Side chains at the interface of a minibinder and V-type proton ATPase subunit G

A phenylalanine set between a glutamate and a glutamine on one helix is the most distinctive residue of this site on V-type proton ATPase subunit G, from flowering plants (Mesangiospermae). All structures and binding effects described here were inferred by computation, and none was observed in an experiment.

Target sequence: MEANRGQNGIQQLLAVEQEAQHIVNAARNAKMARLKQAKEEAEKEIAEFRVRMEKEFQRKVAESSGDSGANVKRLELETDAKIQNLKVEAARISHDVVHMLLKHVNTVRT

Starting binder, 72 residues in three helices: MSEKEKLKAELEKYLFELVDLAKKIKDPYKKPYFANLLEELVILGKISGEAGLKIVIEVAKEYIEQAKEAAA

Computed backbone of the complex, before any changes:
């Protein structure tokens, strides 16, 4: 037997409010989970990157212990050229973002 | 300016500092090591979203301190 027959309107309002609160909480939790996952993925990529760089460093140390001076000089020239190119590519990080945003607005891609 | 654009500008500042420090490293083994670190950070800076950029920035700051020691 429904003990709330005379209060059906109040019970329906409370039920709707409770459902709205569950929906808001679920959406908030889903957003938090997506942000956490994105952070964890970025941390994993950086951790894997650090492991690769440490292995490469140890490999280069081992190789250079037996290398001739010509090989060391070649590596230095290649390294200097790479560093100079990376200065150029780093300067493009901010510029490319602004340009890409303007293109997306104009082209209506999705 | 969006938060992502602010983070990319901040990362760019740290990458320029890393470039300058890496140029000063005389050790023929450490210099290419930092050059490769720079390369990966540039790639991550171009492709990362807002949350990833915050992490890449903190990593760049850590490498700046290591590069200062290597250049000393």
């Amino acid at each position: 037997m429904e003990a709330n027959r005379g209060q059906n309107g109040i019970q329906q309002l409370l039920a709707v409010e409770q459902e709205a609160q569950h929906i808001v909480n679920a959406a908030r939790n889903a957003k938090m989970a997506r942000l956490k996952q994105a952070k964890e993925e970025a941390e994993k990529e950086i951790a894997e990157f650090r492991v690769r760089m440490e292995k490469e460093f140890q490999r280069k140390v081992a190789e250079s212990s037996g290398d001739s001076g010509a090989n060391v000089k070649r590596l230095e020239l290649e390294t200097d050229a790479k560093i100079q190119n990376l200065k150029v590519e780093a300067a493009r990080i901010s510029h490319d973002v602004v340009h890409m945003l303007l293109k997306h607005v104009n082209t209506v891609r999705t | 300016m969006s938060e992502k654009e602010k983070l990319k500008a901040e990362l760019e500042k740290y990458l320029f500092e890393l470039v300058d420090l890496a140029k000063k490293i005389k050790d023929p083994y450490k210099k290419p090591y930092f050059a490769n670190l720079l390369e990966e950070l540039v790639i991550l800076g171009k492709i990362s979203g807002e949350a990833g950029l915050k992490i890449v920035i903190e990593v760049a700051k850590e490498y700046i301190e290591q590069a200062k020691e290597a250049a000393a």

That phenylalanine is target Phe57. Each trial made two substitutions in the parent, meaning the best binder so far, and they were carried forward only if the variant outranked it.

Trial 1 put glutamine in place of Tyr29 and leucine in place of Val42, both in binder helix 2, and was predicted to be harmful. Neither parent nor variant could be placed reliably on the target, so contacts offered no explanation.

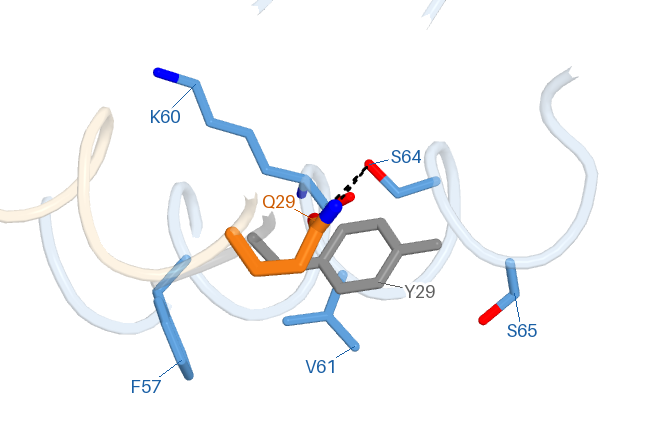
Glutamine (orange) in place of binder Tyr29 (gray), with target Phe57, Val61 and Ser64 among the residues in blue. Dashes in these pictures mark polar contacts in a single prediction; some don't hold up in repeat predictions, and the text doesn't count them.

Trial 2, with leucine in place of Lys31 and arginine in place of Lys46, was inferior by the score. Helix 2 lost a positive charge, but with the binding mode still uncertain, the cause was unclear.

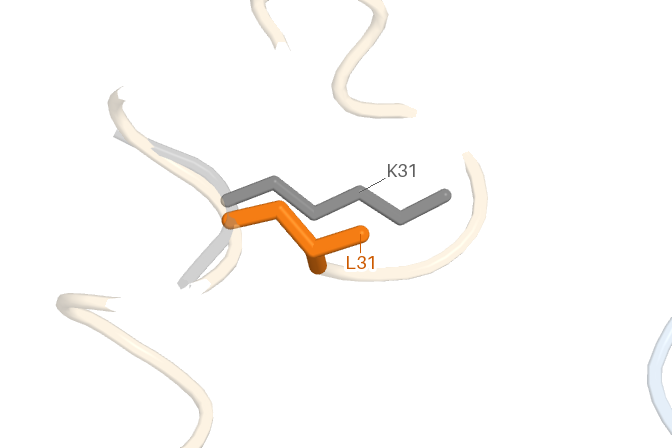
Leucine in place of binder Lys31, with the parent overlaid on the variant's pose.

In trial 3, histidine in place of Tyr33 and phenylalanine in place of Gly52 were predicted to be harmless, though no improvement. These changes to helices 2 and 3 yielded no dependable complex.

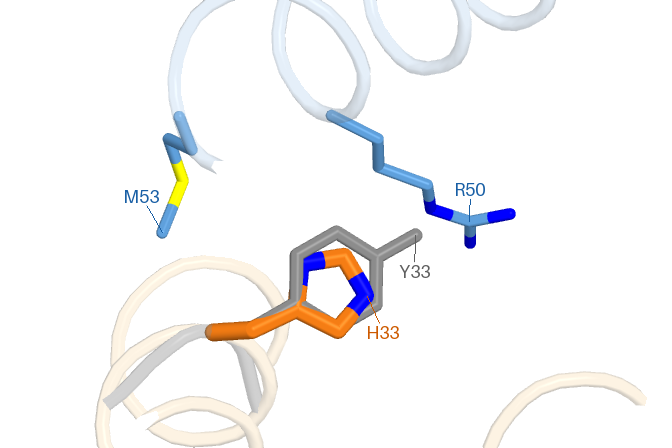
Histidine in place of binder Tyr33 near target Arg50 and Met53, with the parent overlaid on the variant's pose.

Aspartate in place of Val19 and valine in place of Leu38 made trial 4 inferior by the score. Both reduced hydrophobic surface, in helices 1 and 2 respectively, but there were no trustworthy contacts to interpret.

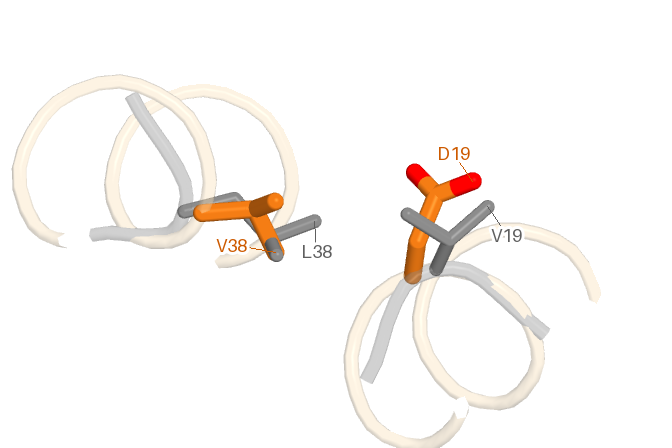
Aspartate in place of binder Val19 and valine in place of Leu38, with the parent overlaid on the variant's pose.

Trial 5 put phenylalanine in place of Pro32 and isoleucine in place of Val59, and was far superior by the score. The model now gave a well-defined complex. From helix 2, Phe32 lay against target Met53, Glu56, Phe57 and Leu75, while Ile59 in helix 3 met target Ile46. Larger hydrophobic side chains probably covered more of the target, and losing proline may have steadied the helix, though neither substitution was tested alone. This variant became the parent.

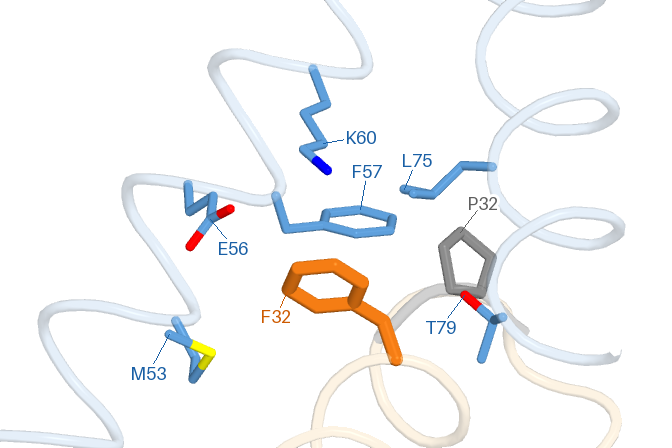
Phenylalanine in place of binder Pro32, with target Met53, Glu56, Phe57 and Leu75.

Trial 6, with tryptophan in place of both Phe16 and Tyr33, was predicted to be harmful. In helix 1, Trp16 gained a hydrogen bond to the backbone of target Lys87 but left Ala90. Trp33 still touched target Arg50, yet lacked the tyrosine's hydrogen bond to it and its packing against Phe49 and Met53. The bulkier rings may have fitted less well.

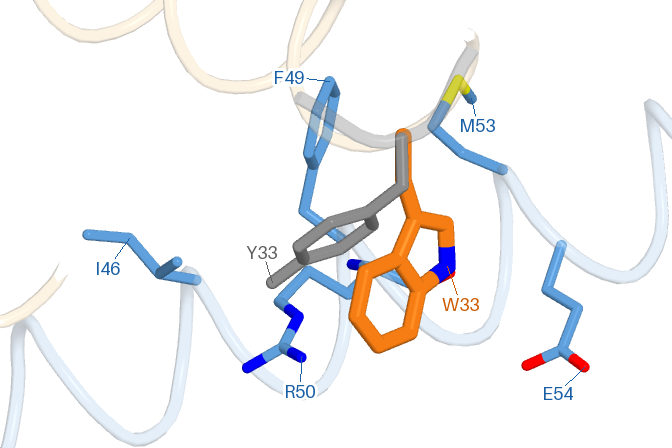
Tryptophan in place of binder Tyr33, with target Phe49, Arg50 and Met53.

In trial 7, tyrosine in place of Phe16 and lysine in place of Leu37 were together predicted to be helpful. Leu37 in helix 2 had only grazed target Phe49, whereas lysine formed a salt bridge with target Glu54, a plausible source of the gain. Tyr16 kept target Ala91 but lost Lys87 and Ala90. The binder also shifted, bringing its Phe32 against target Lys60 and Val61. Both substitutions passed into the new parent.

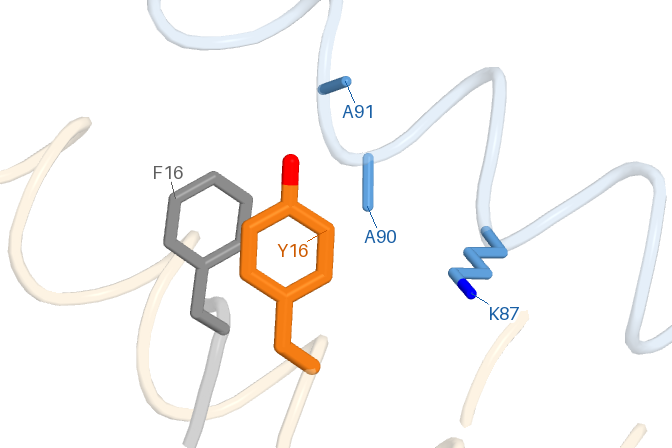
Tyrosine in place of binder Phe16, with target Lys87, Ala90 and Ala91.

Trial 8 used asparagine in place of Phe32 and glutamate in place of Ile59, and was inferior by the score. Asn32 hydrogen-bonded to target Thr79 but gave up Phe57, Lys60 and Val61. Glu59 paired with target Arg50, while the bridge from binder Lys37 to target Glu54 disappeared. The new polar contacts apparently did not repay those losses.

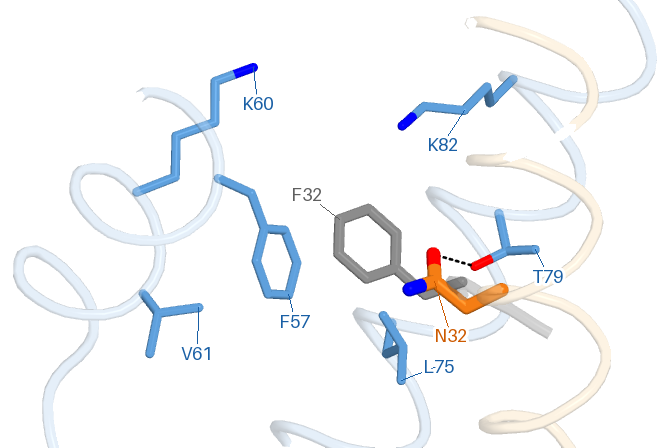
Asparagine in place of binder Phe32, with target Phe57, Leu75 and Thr79.

Phenylalanine in place of Tyr16 and histidine in place of Tyr29 left trial 9 about level with the parent. Phe16 regained target Lys87, and His29 stayed on target Leu75 without the tyrosine's hydrogen bond to the Ser64 backbone. Tolerance of this reversal at position 16 suggested that Lys37 had mattered more in trial 7.

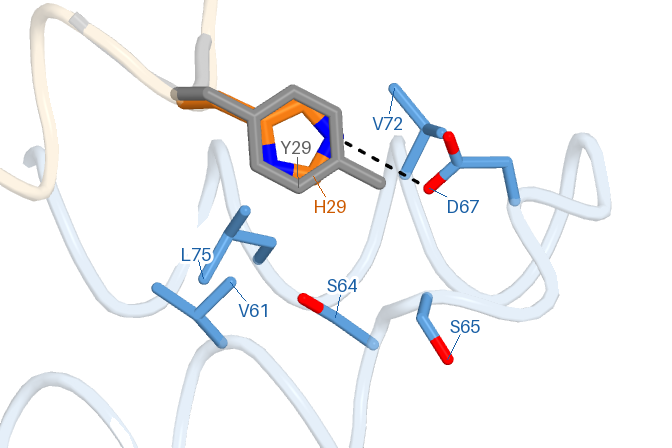
Histidine in place of binder Tyr29, with target Val61, Ser64 and Leu75.

Trial 10 put phenylalanine in place of Leu44 and valine in place of Tyr63, and was predicted to be very harmful. Phe44 in helix 2 kept target Ile46 and Phe49 and added Glu45. Valine, short and without a hydroxyl, lost the hydrogen bond from helix 3 to target Arg50, and binder Lys37 moved near that arginine. The missing bond, charge repulsion or crowding by the ring could each have contributed.

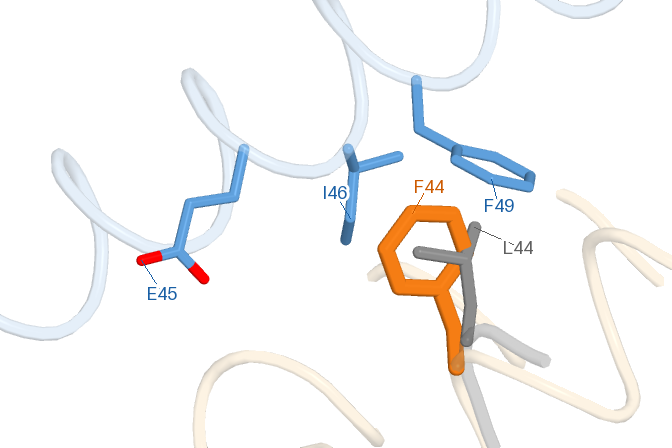
Phenylalanine in place of binder Leu44, with target Glu45, Ile46 and Phe49.

In trial 11, aspartate in place of Glu12 and glutamine in place of Ala51 made little difference to the score. The shorter acid in helix 1 lost target Ala91 but still hydrogen-bonded to Ser94. Gln51 in helix 3 rested on target Ala38 as alanine had, so both seemed to do much the same job as before.

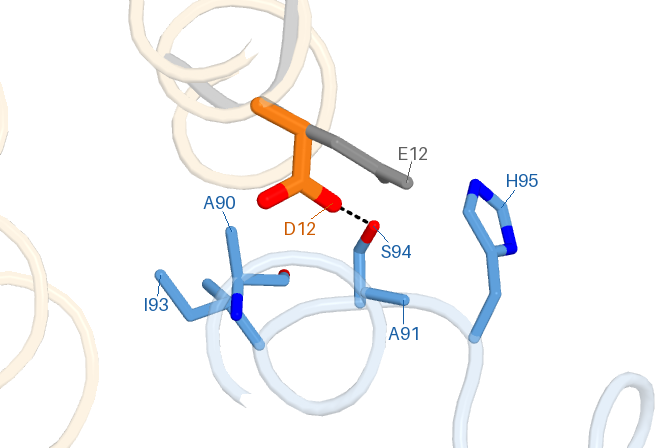
Aspartate in place of binder Glu12, with target Ala91 and Ser94.

Trial 12, with glutamine in place of Pro28 and isoleucine in place of Asn36, was predicted to be harmless. Early in helix 2, Gln28 traded contact with target Val72 for a hydrogen bond to Thr79. Ile36 kept target Phe57 and reached Lys82. The added contacts brought no net advantage, and the parent stayed.

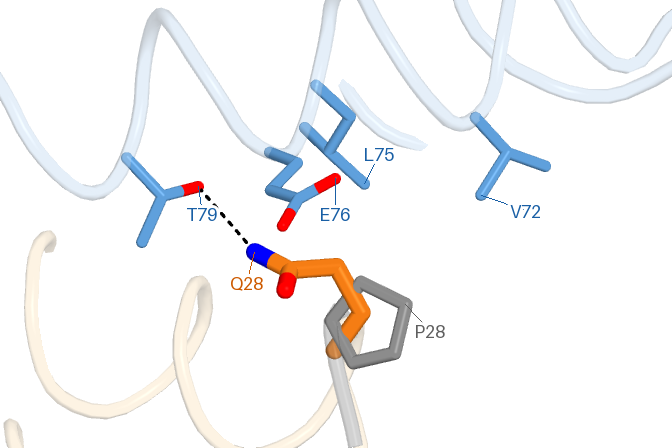
Glutamine in place of binder Pro28, with target Val72, Glu76 and Thr79.

With leucine in place of Tyr33 and aspartate in place of Glu40, trial 13 was far inferior by the score. The binder no longer had a reliable placement. In the parent's helix 2, Tyr33 had touched target Phe57, and Glu40 had lain along target Phe49 and Met53 while pairing with Arg50. Aspartate keeps the charge but is one carbon shorter, so lost reach was a possible cause, as was the missing aromatic ring.

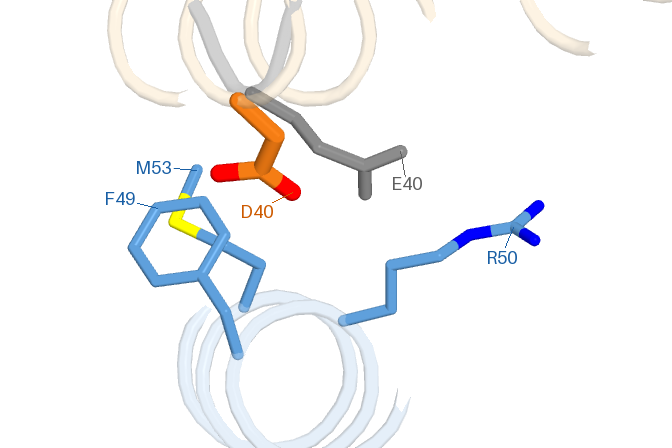
Aspartate in place of binder Glu40, overlaid on the parent's pose beside target Phe49, Arg50 and Met53.

Trial 14 put methionine in place of Tyr16 and asparagine in place of Tyr29, and roughly tied with the parent. Flexible Met16 spread over target Lys87, Ala90 and Ala91. Asn29 lost the bond to target Ser64 and only brushed Leu75. Either both positions were permissive, or a gain offset a loss.

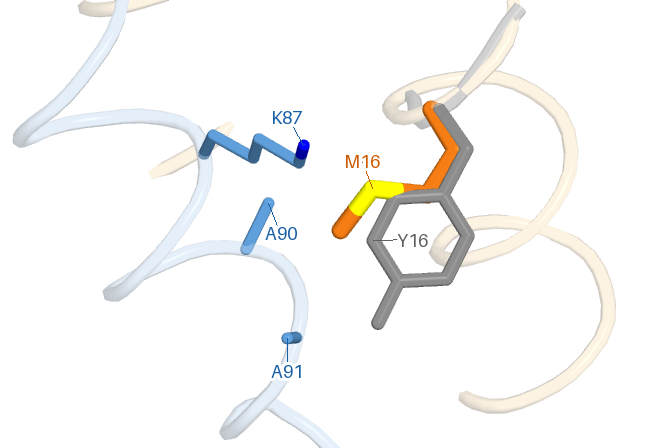
Methionine in place of binder Tyr16, with target Lys87, Ala90 and Ala91.

In trial 15, phenylalanine in place of Ala35 and methionine in place of Ile47, both in helix 2, were predicted to be harmful. Alanine had sat against target Lys82 and Ile83, and the ring added Thr79 and Leu86. However, binder Leu15, Tyr16 and Val19 lost target Ala90, Ala91 and Lys87, respectively. Position 47 made no lasting contact either way, so the ring may have wedged helix 1 away from the target.

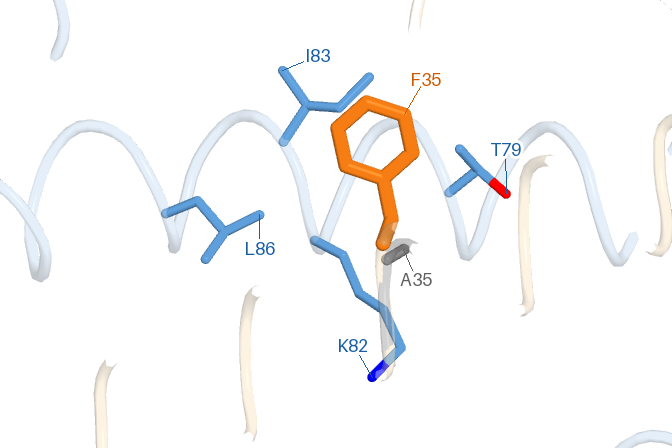
Phenylalanine in place of binder Ala35, with target Thr79, Lys82, Ile83 and Leu86.

Lysine in place of Pro28 and isoleucine in place of Phe32, in trial 16, were predicted to be harmless but no better. Lys28 kept the proline's contacts with target Val72 and Glu76. Ile32 held target Phe57, Lys60 and Thr79 while losing Val61 and Leu75, which suggested that a branched hydrophobic side chain could stand in for the ring.

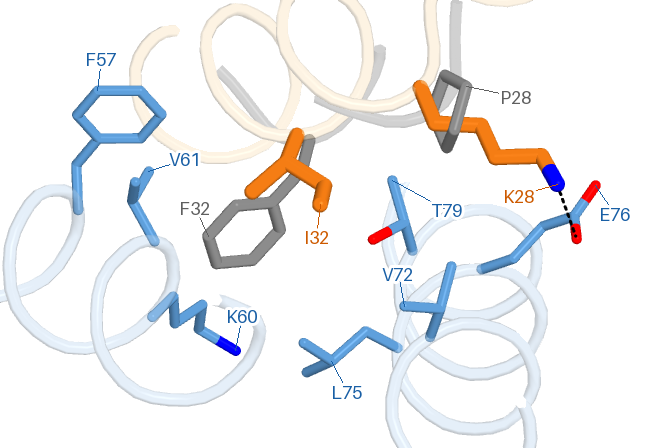
Isoleucine in place of binder Phe32 and lysine in place of Pro28, with target Phe57, Lys60, Val72 and Glu76.

Trial 17 put glutamine in place of Glu40 and asparagine in place of Gly45, and was inferior by the score. Uncharged Gln40 still lay on target Phe49 and Met53 but lost the salt bridge to Arg50. Asn45, late in helix 2, found no consistent partner, and binder Lys8 and Val42 lost target Ile93 and Ala90. The cost may have come from the missing charge, the added bulk or both.

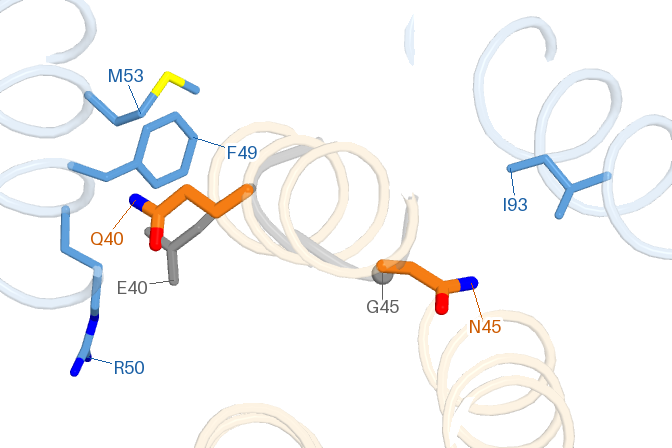
Glutamine in place of binder Glu40 and asparagine in place of Gly45, with target Phe49, Arg50, Met53 and Ile93.

Trial 18, with alanine in place of Lys23 and phenylalanine in place of Tyr29, scored much like the parent. Ala23 removed a helix 1 charge from beside the like-charged target Lys87, but gave up most contact with Ile83. Phe29 exchanged its hydrogen bond for wider packing across target Val61, Ser64, Ser65, Val72 and Leu75. These trades appeared to balance.

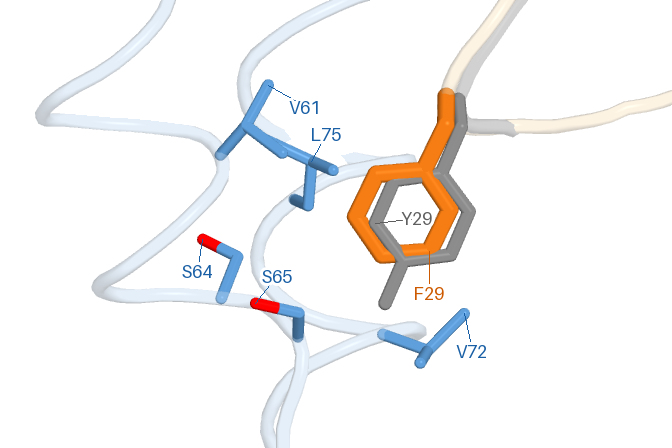
Phenylalanine in place of binder Tyr29, with target Val61, Ser64, Val72 and Leu75.

In trial 19, aspartate in place of Phe32 and phenylalanine in place of Gly52 were predicted to be severely harmful. Asp32 formed a salt bridge with target Lys60 and a hydrogen bond to Thr79, but left Phe57 and Val61. Phe52 covered target Ala42 and Ile46, which glycine had scarcely reached. A charge on a largely hydrophobic patch was probably costly, in line with trial 8, although Phe52 may have shared the blame.

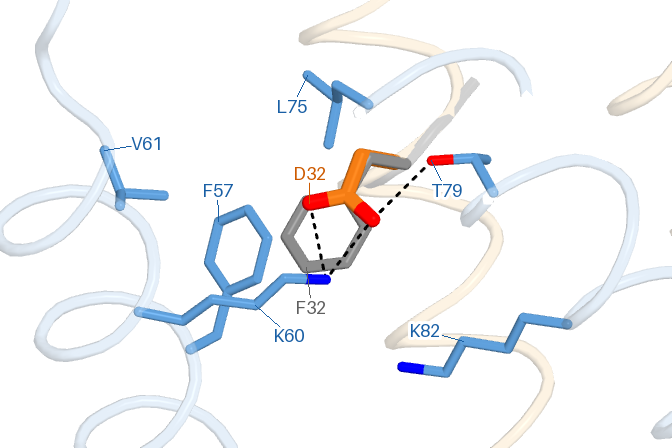
Aspartate in place of binder Phe32, with target Phe57, Lys60, Val61 and Thr79.

The best design overall came from trial 7. It carried Tyr16, Phe32, Lys37 and Ile59, had a confidently predicted interface, and was far superior to the start by the score.

Final sequence: MSEKEKLKAELEKYLYELVDLAKKIKDPYKKFYFANKLEELVILGKISGEAGLKIVIEIAKEYIEQAKEAAA

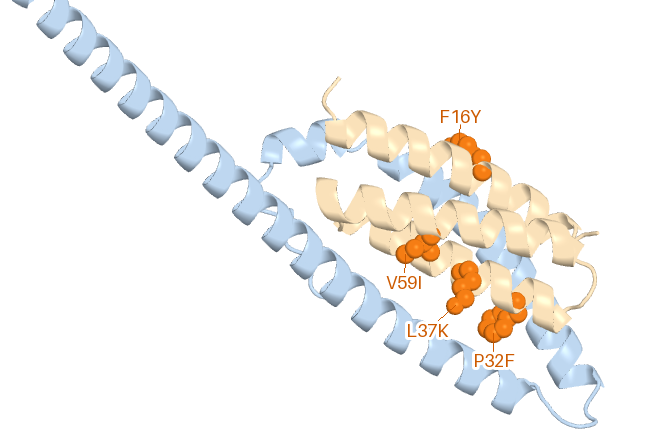
The whole final complex, with the target pale blue, the binder pale orange and side chains that differ from the start as orange spheres.

Against this target, the predictions favored an interface carried by binder helix 2. Position 32 did best with a sizeable hydrophobic side chain, phenylalanine or isoleucine, against target Phe57. The favored charges were lysine at 37 facing target Glu54 and glutamate at 40 facing target Arg50. Binder Tyr33 on target Phe57, binder Leu44 on target Ile46 and Phe49, and binder Ile59 and Tyr63 on target Arg50 also looked worth keeping. Binder positions 12, 16, 23, 28, 29, 36 and 51 accepted some variation.

Because substitutions came in pairs, these individual preferences remained inferences. The predictions disfavored variants with a small polar or acidic residue at binder position 32, a shortened or neutralized acid at 40, added bulk at 35 or 45, or loss of the tyrosine at 33 or 63. An extra hydrogen bond or salt bridge did not appear to pay when it cost the packing against target Phe57.